Editing a nanobody against the ribonuclease P protein

An arginine on a helix of the target, the ribonuclease P protein component from Bacillota, meets two loops of a nanobody at once. Around it, the binding site spreads over neighbouring strands and into positively charged loops. Every structure and change in binding described here comes from computation, not from lab measurement.

The target sequence: MGKNVTLKENRDFLRLYRKGKCYVSSSLVTYVLKNRSNEKRYGITTSKKIGKAVQRNRARRVIRASLYDLYSDIIPGYDIVFVARGKTPYVKSDVVKKEMTDHLKKAKVLRTA

The starting nanobody: DVQLVESGGGLVQPGGSLRLSCAASGFTSSIYFMGWFRQAPGKEREFIGAIRWSGGRTFYAVSEKGRFTISRDNSKNTLYLQMNSLRPEDTAVYYCAAATPGAPPPDDWEYWGQGTLVTVSS

Numbering runs sequentially along each chain, not by an antibody scheme. That arginine is target R18, contacted by binder Y32 in CDR1 and R52 in CDR2. Binder F47, F59, V62 and P106 gather around target V24, while D107 and D108 in CDR3 reach the charged loops. Each step edits the working design, meaning the best binder so far.

In step 1, the predicted grip of the R52V+P104D+P106G variant loosens sharply. Beforehand, binder R52 hydrogen-bonds to the backbone of target R18 and G20, P104 grazes target Y17 and Y31, and P106 rests on target V24. The variant cannot be placed reliably, so the three edits cannot be judged separately.

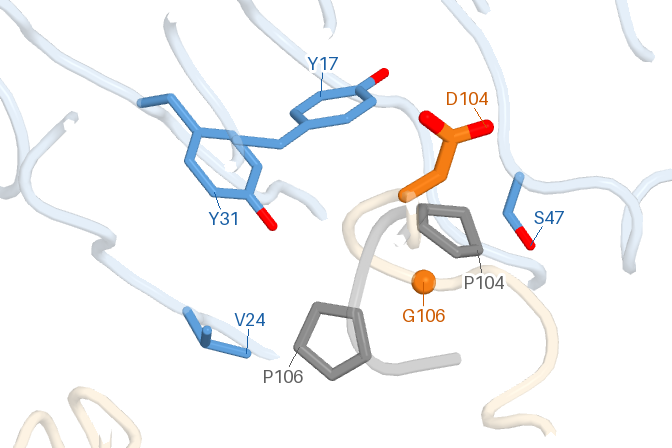
P104D+P106G overlaid on the earlier pose near target Y17, V24, Y31 and S47, with old side chains gray, new ones orange and target residues blue. Here and below, any dashes link polar atoms that lie close in one sampled model; only those that persist from model to model count as bonds in the text.

In step 2, adding F33P+R52N+P105M should make binding much weaker. No dependable complex emerges. Asparagine may be too short for R52's hydrogen bonds, and proline may distort CDR1 where F33 brushes target Y17. The effect of replacing P105, which lies against target V83, stays unknown.

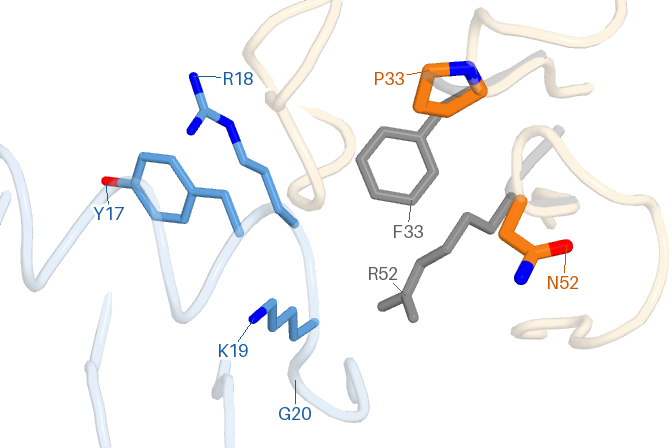
R52N+F33P overlaid on the earlier pose, beside target Y17, R18, K19 and G20.

With Y32N+A103S+D108E in step 3, modelled binding suffers badly. In the working design, Y32 hydrogen-bonds to target R18, D108 bonds to target S47 and the K48 backbone, and A103 has no lasting contact. The longer glutamate might overshoot its partners, but the variant's placement is too uncertain to tell.

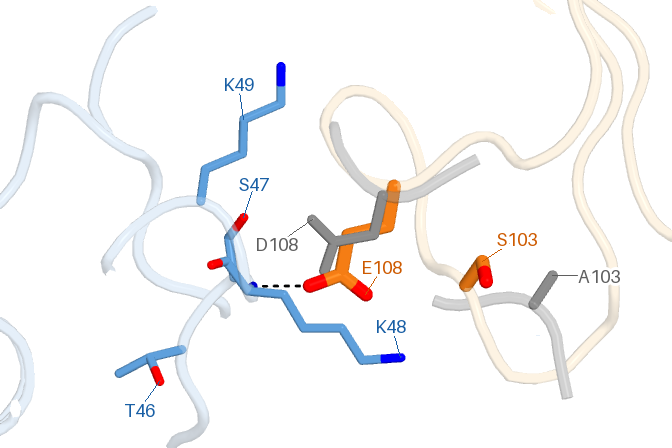
D108E+A103S with target T46, S47, K48 and K49.

Step 4, F59Y: a much worse binder, by prediction. Binder F59 lies against target C22 and V24, and one added hydroxyl leaves the nanobody without a credible docking position. This nonpolar patch probably lacks either room or a partner for the polar group.

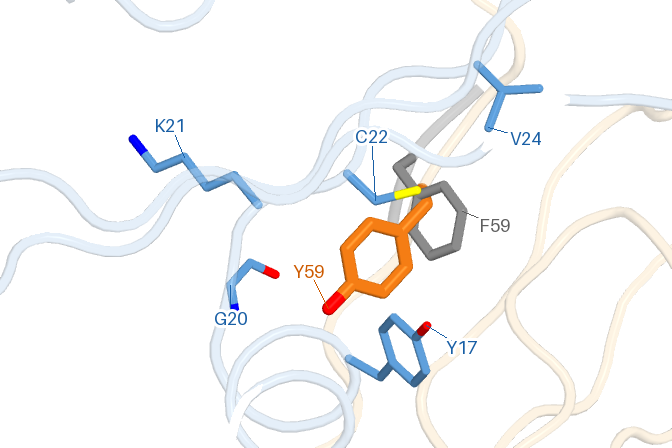
F59Y with target Y17, G20, K21, C22 and V24.

Step 5 sets P105F against the working design, and the variant is predicted to bind tighter. Proline reaches only target V83, whereas phenylalanine also touches target Y17, Y31 and T45, suggesting that it covers a largely hydrophobic surface left underused. Binder G102 also gains a backbone hydrogen bond to target K48, and P106 picks up target V29. P105F is carried forward.

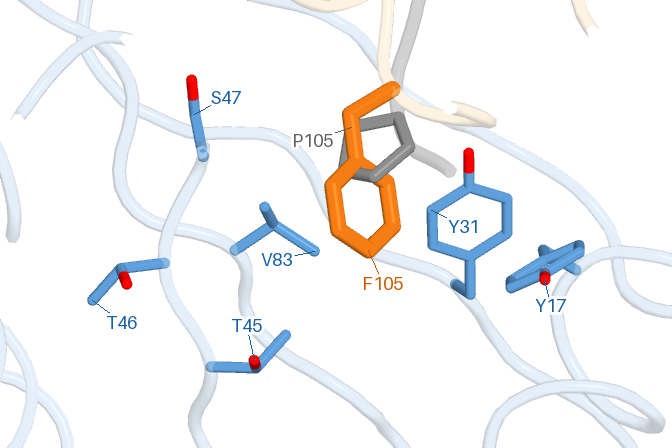
P105F with target Y17, Y31, T45 and V83.

In step 6, the computed hold of R52F+P101I+P104Y on the target slackens greatly, with no trustworthy pose. Phenylalanine cannot supply R52's hydrogen bonds, which now reach the backbone of target Y17, R18 and G20. Replacing the prolines, P101 near target L14 and P104 on target Y17, may also loosen CDR3.

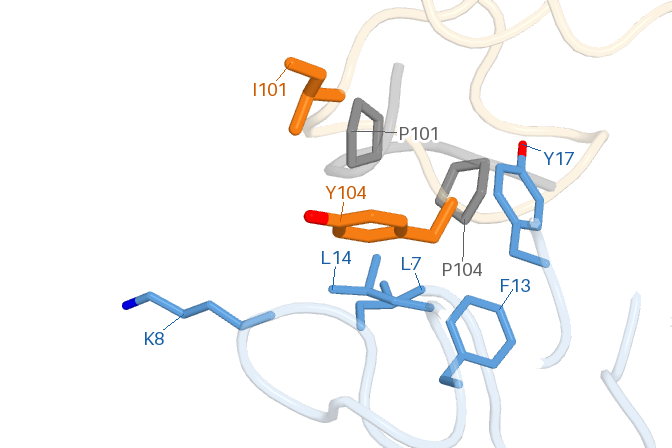
P104Y+P101I with target F13, L14 and Y17.

In step 7, introducing G102W is expected to weaken binding severely. The glycine's backbone hydrogen bond to target K48 gives way to a glancing touch, although binder P104 gains a backbone bond to target Y31. The bulky ring apparently finds little surface to bury itself against.

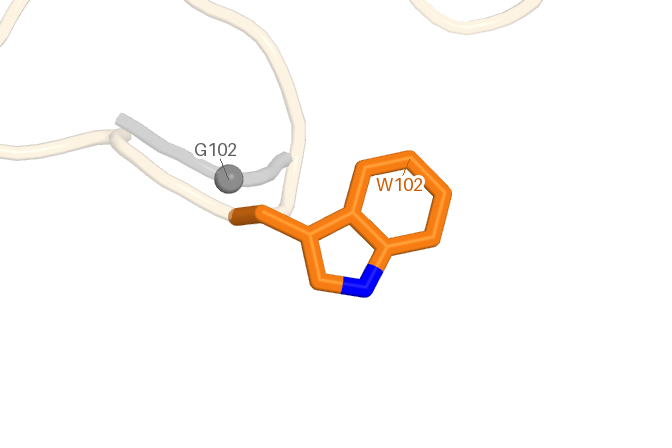
G102W, with no target residue near enough to be drawn.

As for D108N in step 8, predicted binding falls steeply, and the complex is no longer well defined. Binder D108 hydrogen-bonds to target S47 and the backbone of K48 and K49. Asparagine is about the same size but loses the charge and trades an acceptor for a donor, so this loop seems to want a carboxylate.

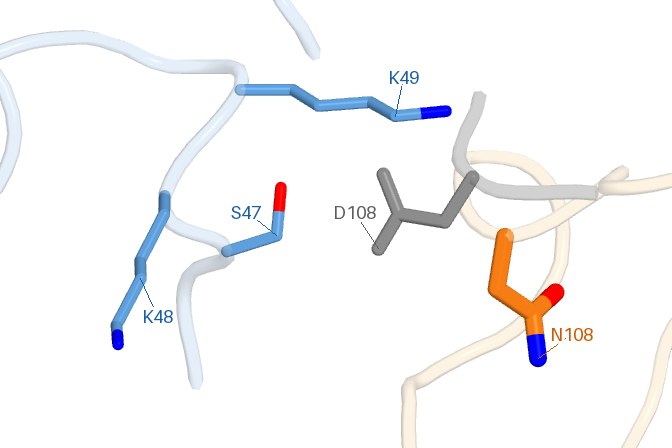
D108N with target S47, K48 and K49.

Step 9, Y32A+R52L+R57K: a far poorer binder, as modelled. The edits remove the Y32 ring from target Y17 and R18, along with R52's hydrogen-bonding group, while R57 has no stable contact to lose at this stage. Where the new side chains would sit is unresolved.

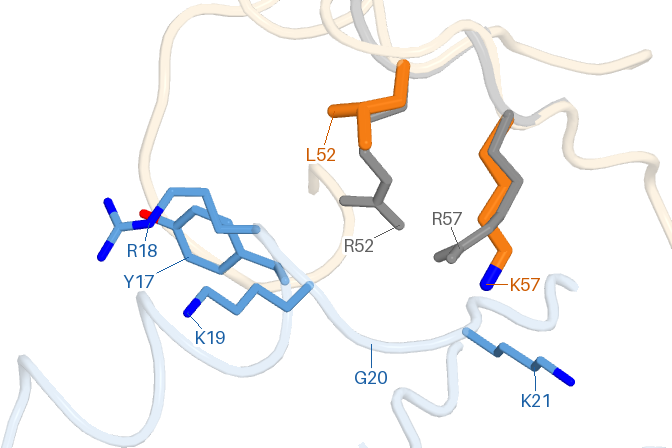
R57K+R52L overlaid on the earlier pose, beside target Y17 through K21.

Step 10 compares R57T+F105M+P106Y with the working design, and the variant should bind far more weakly. Methionine keeps target V83 but trades Y17, Y31 and T45 for T46 and S47. Binder Y106 adds target C22 and a hydrogen bond to Y31, and position 57 stays out of contact. Binder G102 and D108 both lose hydrogen bonds to target K48, so the local gains may come at the expense of the rest of CDR3.

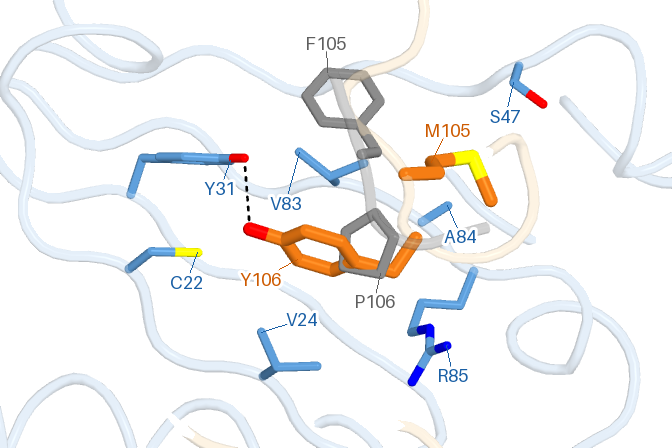
F105M+P106Y with target C22, V24, Y31, S47 and V83.

In step 11, the modelled grip of R52L+R57S+P104D loosens drastically, and no reliable arrangement is found. Leucine cannot make R52's bonds, and aspartate puts a charge where P104 leans on target Y17. Either seems a likelier cause than the change at the unengaged R57.

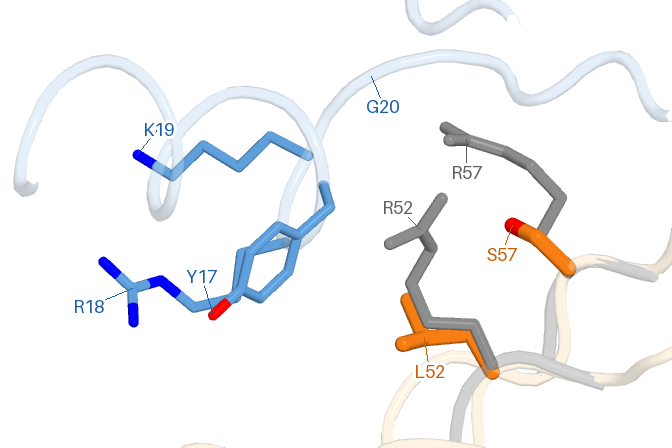
R52L+R57S overlaid on the earlier pose, beside target Y17, R18, K19 and G20.

In step 12, adding F33V+F105R+D107K should leave binding much weaker. Binder F33 only skims the target, but F105 covers the hydrophobic patch and D107 forms a salt bridge with target R85. Burying an arginine and pairing like charges are both plausible costs, though there is no firm structure to confirm them.

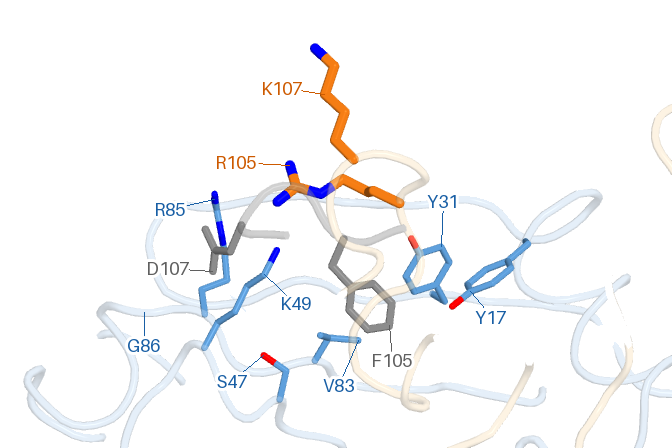
F105R+D107K with target Y17, Y31, K49, V83 and R85.

With R57Y+D107S+E110Q in step 13, computed binding suffers heavily and the pose becomes uncertain. Serine cannot keep D107's salt bridge and may miss its hydrogen bond to the backbone of target G86. Binder E110 hardly meets target K48 and R57 has no steady partner, but losing two negative charges probably suits this basic surface poorly.

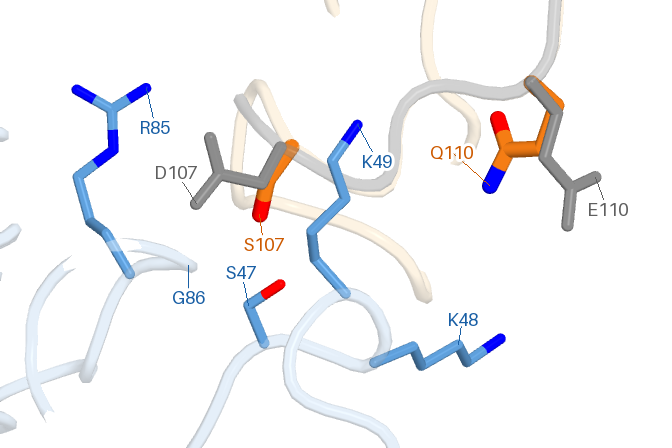
D107S+E110Q overlaid on the earlier pose, near target K48, K49, R85 and G86.

Step 14, Y32N+G102R+F105I: a better binder, by prediction. N32 exchanges ring packing for a hydrogen bond to the backbone of target Y17. I105 keeps target V83 and swaps Y17, Y31 and T45 for V29 and R85. R102 gives up the bond to target K48 and finds no steady partner, so glycine is not indispensable there.

Nearby, binder P101 settles on target R18, and P104 both touches and backbone-bonds to target Y31, while P106 and D108 lose packing against target V29 and S47 respectively. CDR3 appears to reseat itself, but no single edit can take the credit. All three are carried forward.

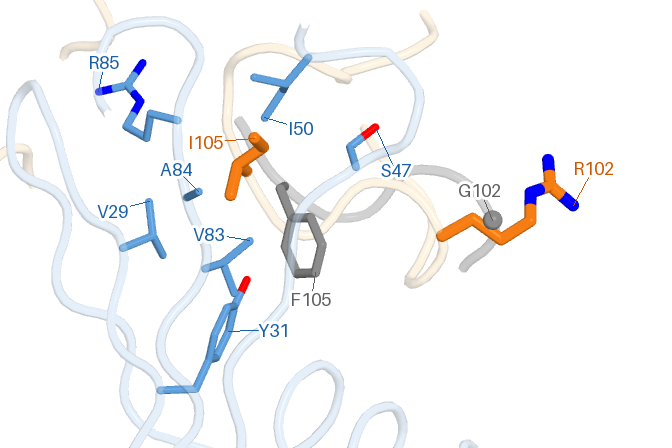
F105I+G102R with target V29, Y31, V83 and R85.

In step 15, the predicted hold of R52L+T100S+A103S weakens greatly. Leucine merely grazes target R18 where arginine makes three backbone hydrogen bonds. Binder N32 also loses its bond to target Y17, and I105 leaves target V29. Positions 100 and 103 make no lasting contact before or after.

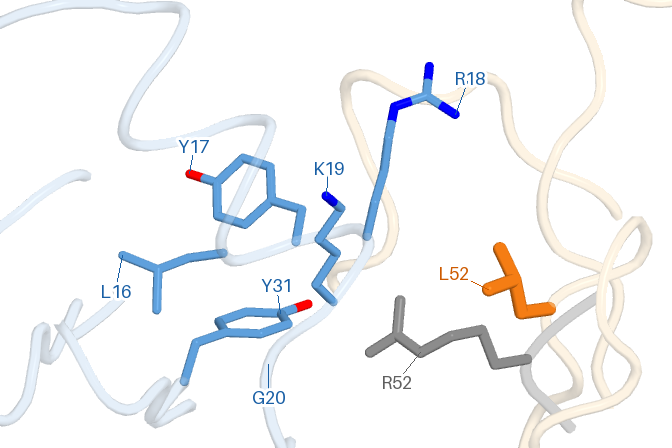
R52L with target Y17, R18, K19 and G20.

In step 16, introducing N32S+F59K+D107A should weaken binding by a wide margin. It disturbs three places at once: the bond to target Y17, the packing on target C22 and V24, and the salt bridge to target R85. Without a convincing pose, their shares remain unknown.

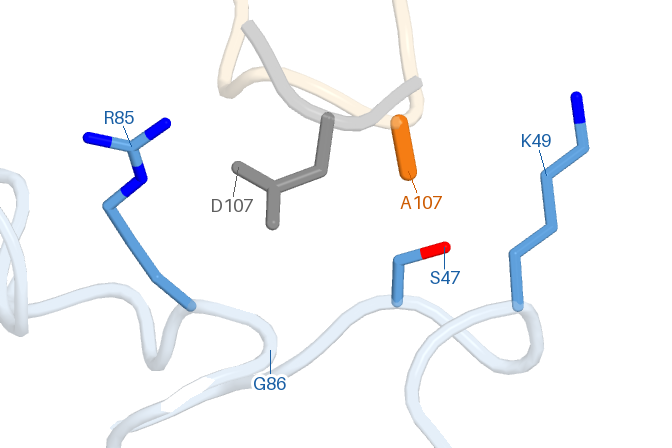
D107A overlaid on the earlier pose, near target S47, K49, R85 and G86.

With R52L alone in step 17, modelled binding suffers severely. Leucine still lies against target R18, but the hydrogen bonds to the backbone of target Y17, R18 and G20 vanish, and binder P106 slips off target V24. This edit is enough by itself to cause a large loss, which suggests that nonpolar packing cannot replace arginine's long reach and multiple donors.

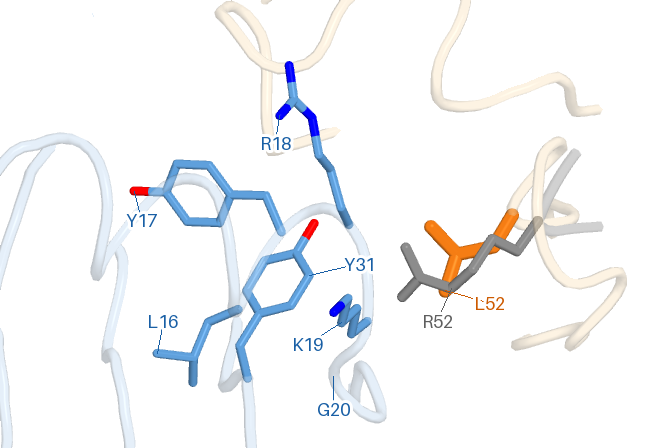
R52L with target L16 through G20 and Y31.

The best design overall is that of step 14. It differs from the start by Y32N+G102R+P105I and is predicted to bind far better, with a confidently modelled interface.

Its sequence: DVQLVESGGGLVQPGGSLRLSCAASGFTSSINFMGWFRQAPGKEREFIGAIRWSGGRTFYAVSEKGRFTISRDNSKNTLYLQMNSLRPEDTAVYYCAAATPRAPIPDDWEYWGQGTLVTVSS

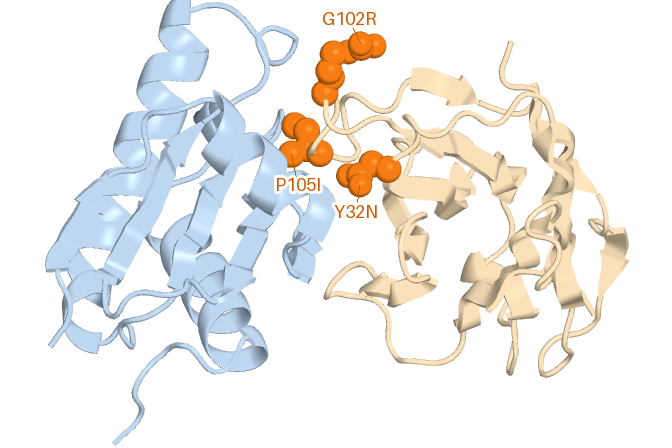
The whole final complex, with the target pale blue, the binder pale orange and the side chains changed by Y32N+G102R+P105I as orange spheres.

Against this target, the predictions favor a hydrophobic centre held between polar anchors. On one side, binder R52 bonds to the backbone of target Y17, R18 and G20. On the other, binder D108 bonds to target S47 and D107 pairs with target R85, although D107 is only ever changed alongside other residues. Between them, binder F59 covers target C22 and V24, supported by F47, V62 and P106, and position 105 does best with a substantial nonpolar side chain on target V83: phenylalanine, or isoleucine in the company of N32 and R102.

Single edits argue against leucine at binder position 52, an added hydroxyl at 59, tryptophan at 102 and a neutral amide at 108. Combined edits suggest, less firmly, avoiding other replacements for R52, a charge at 105, loss of the acid at 107, and removal of the CDR3 prolines.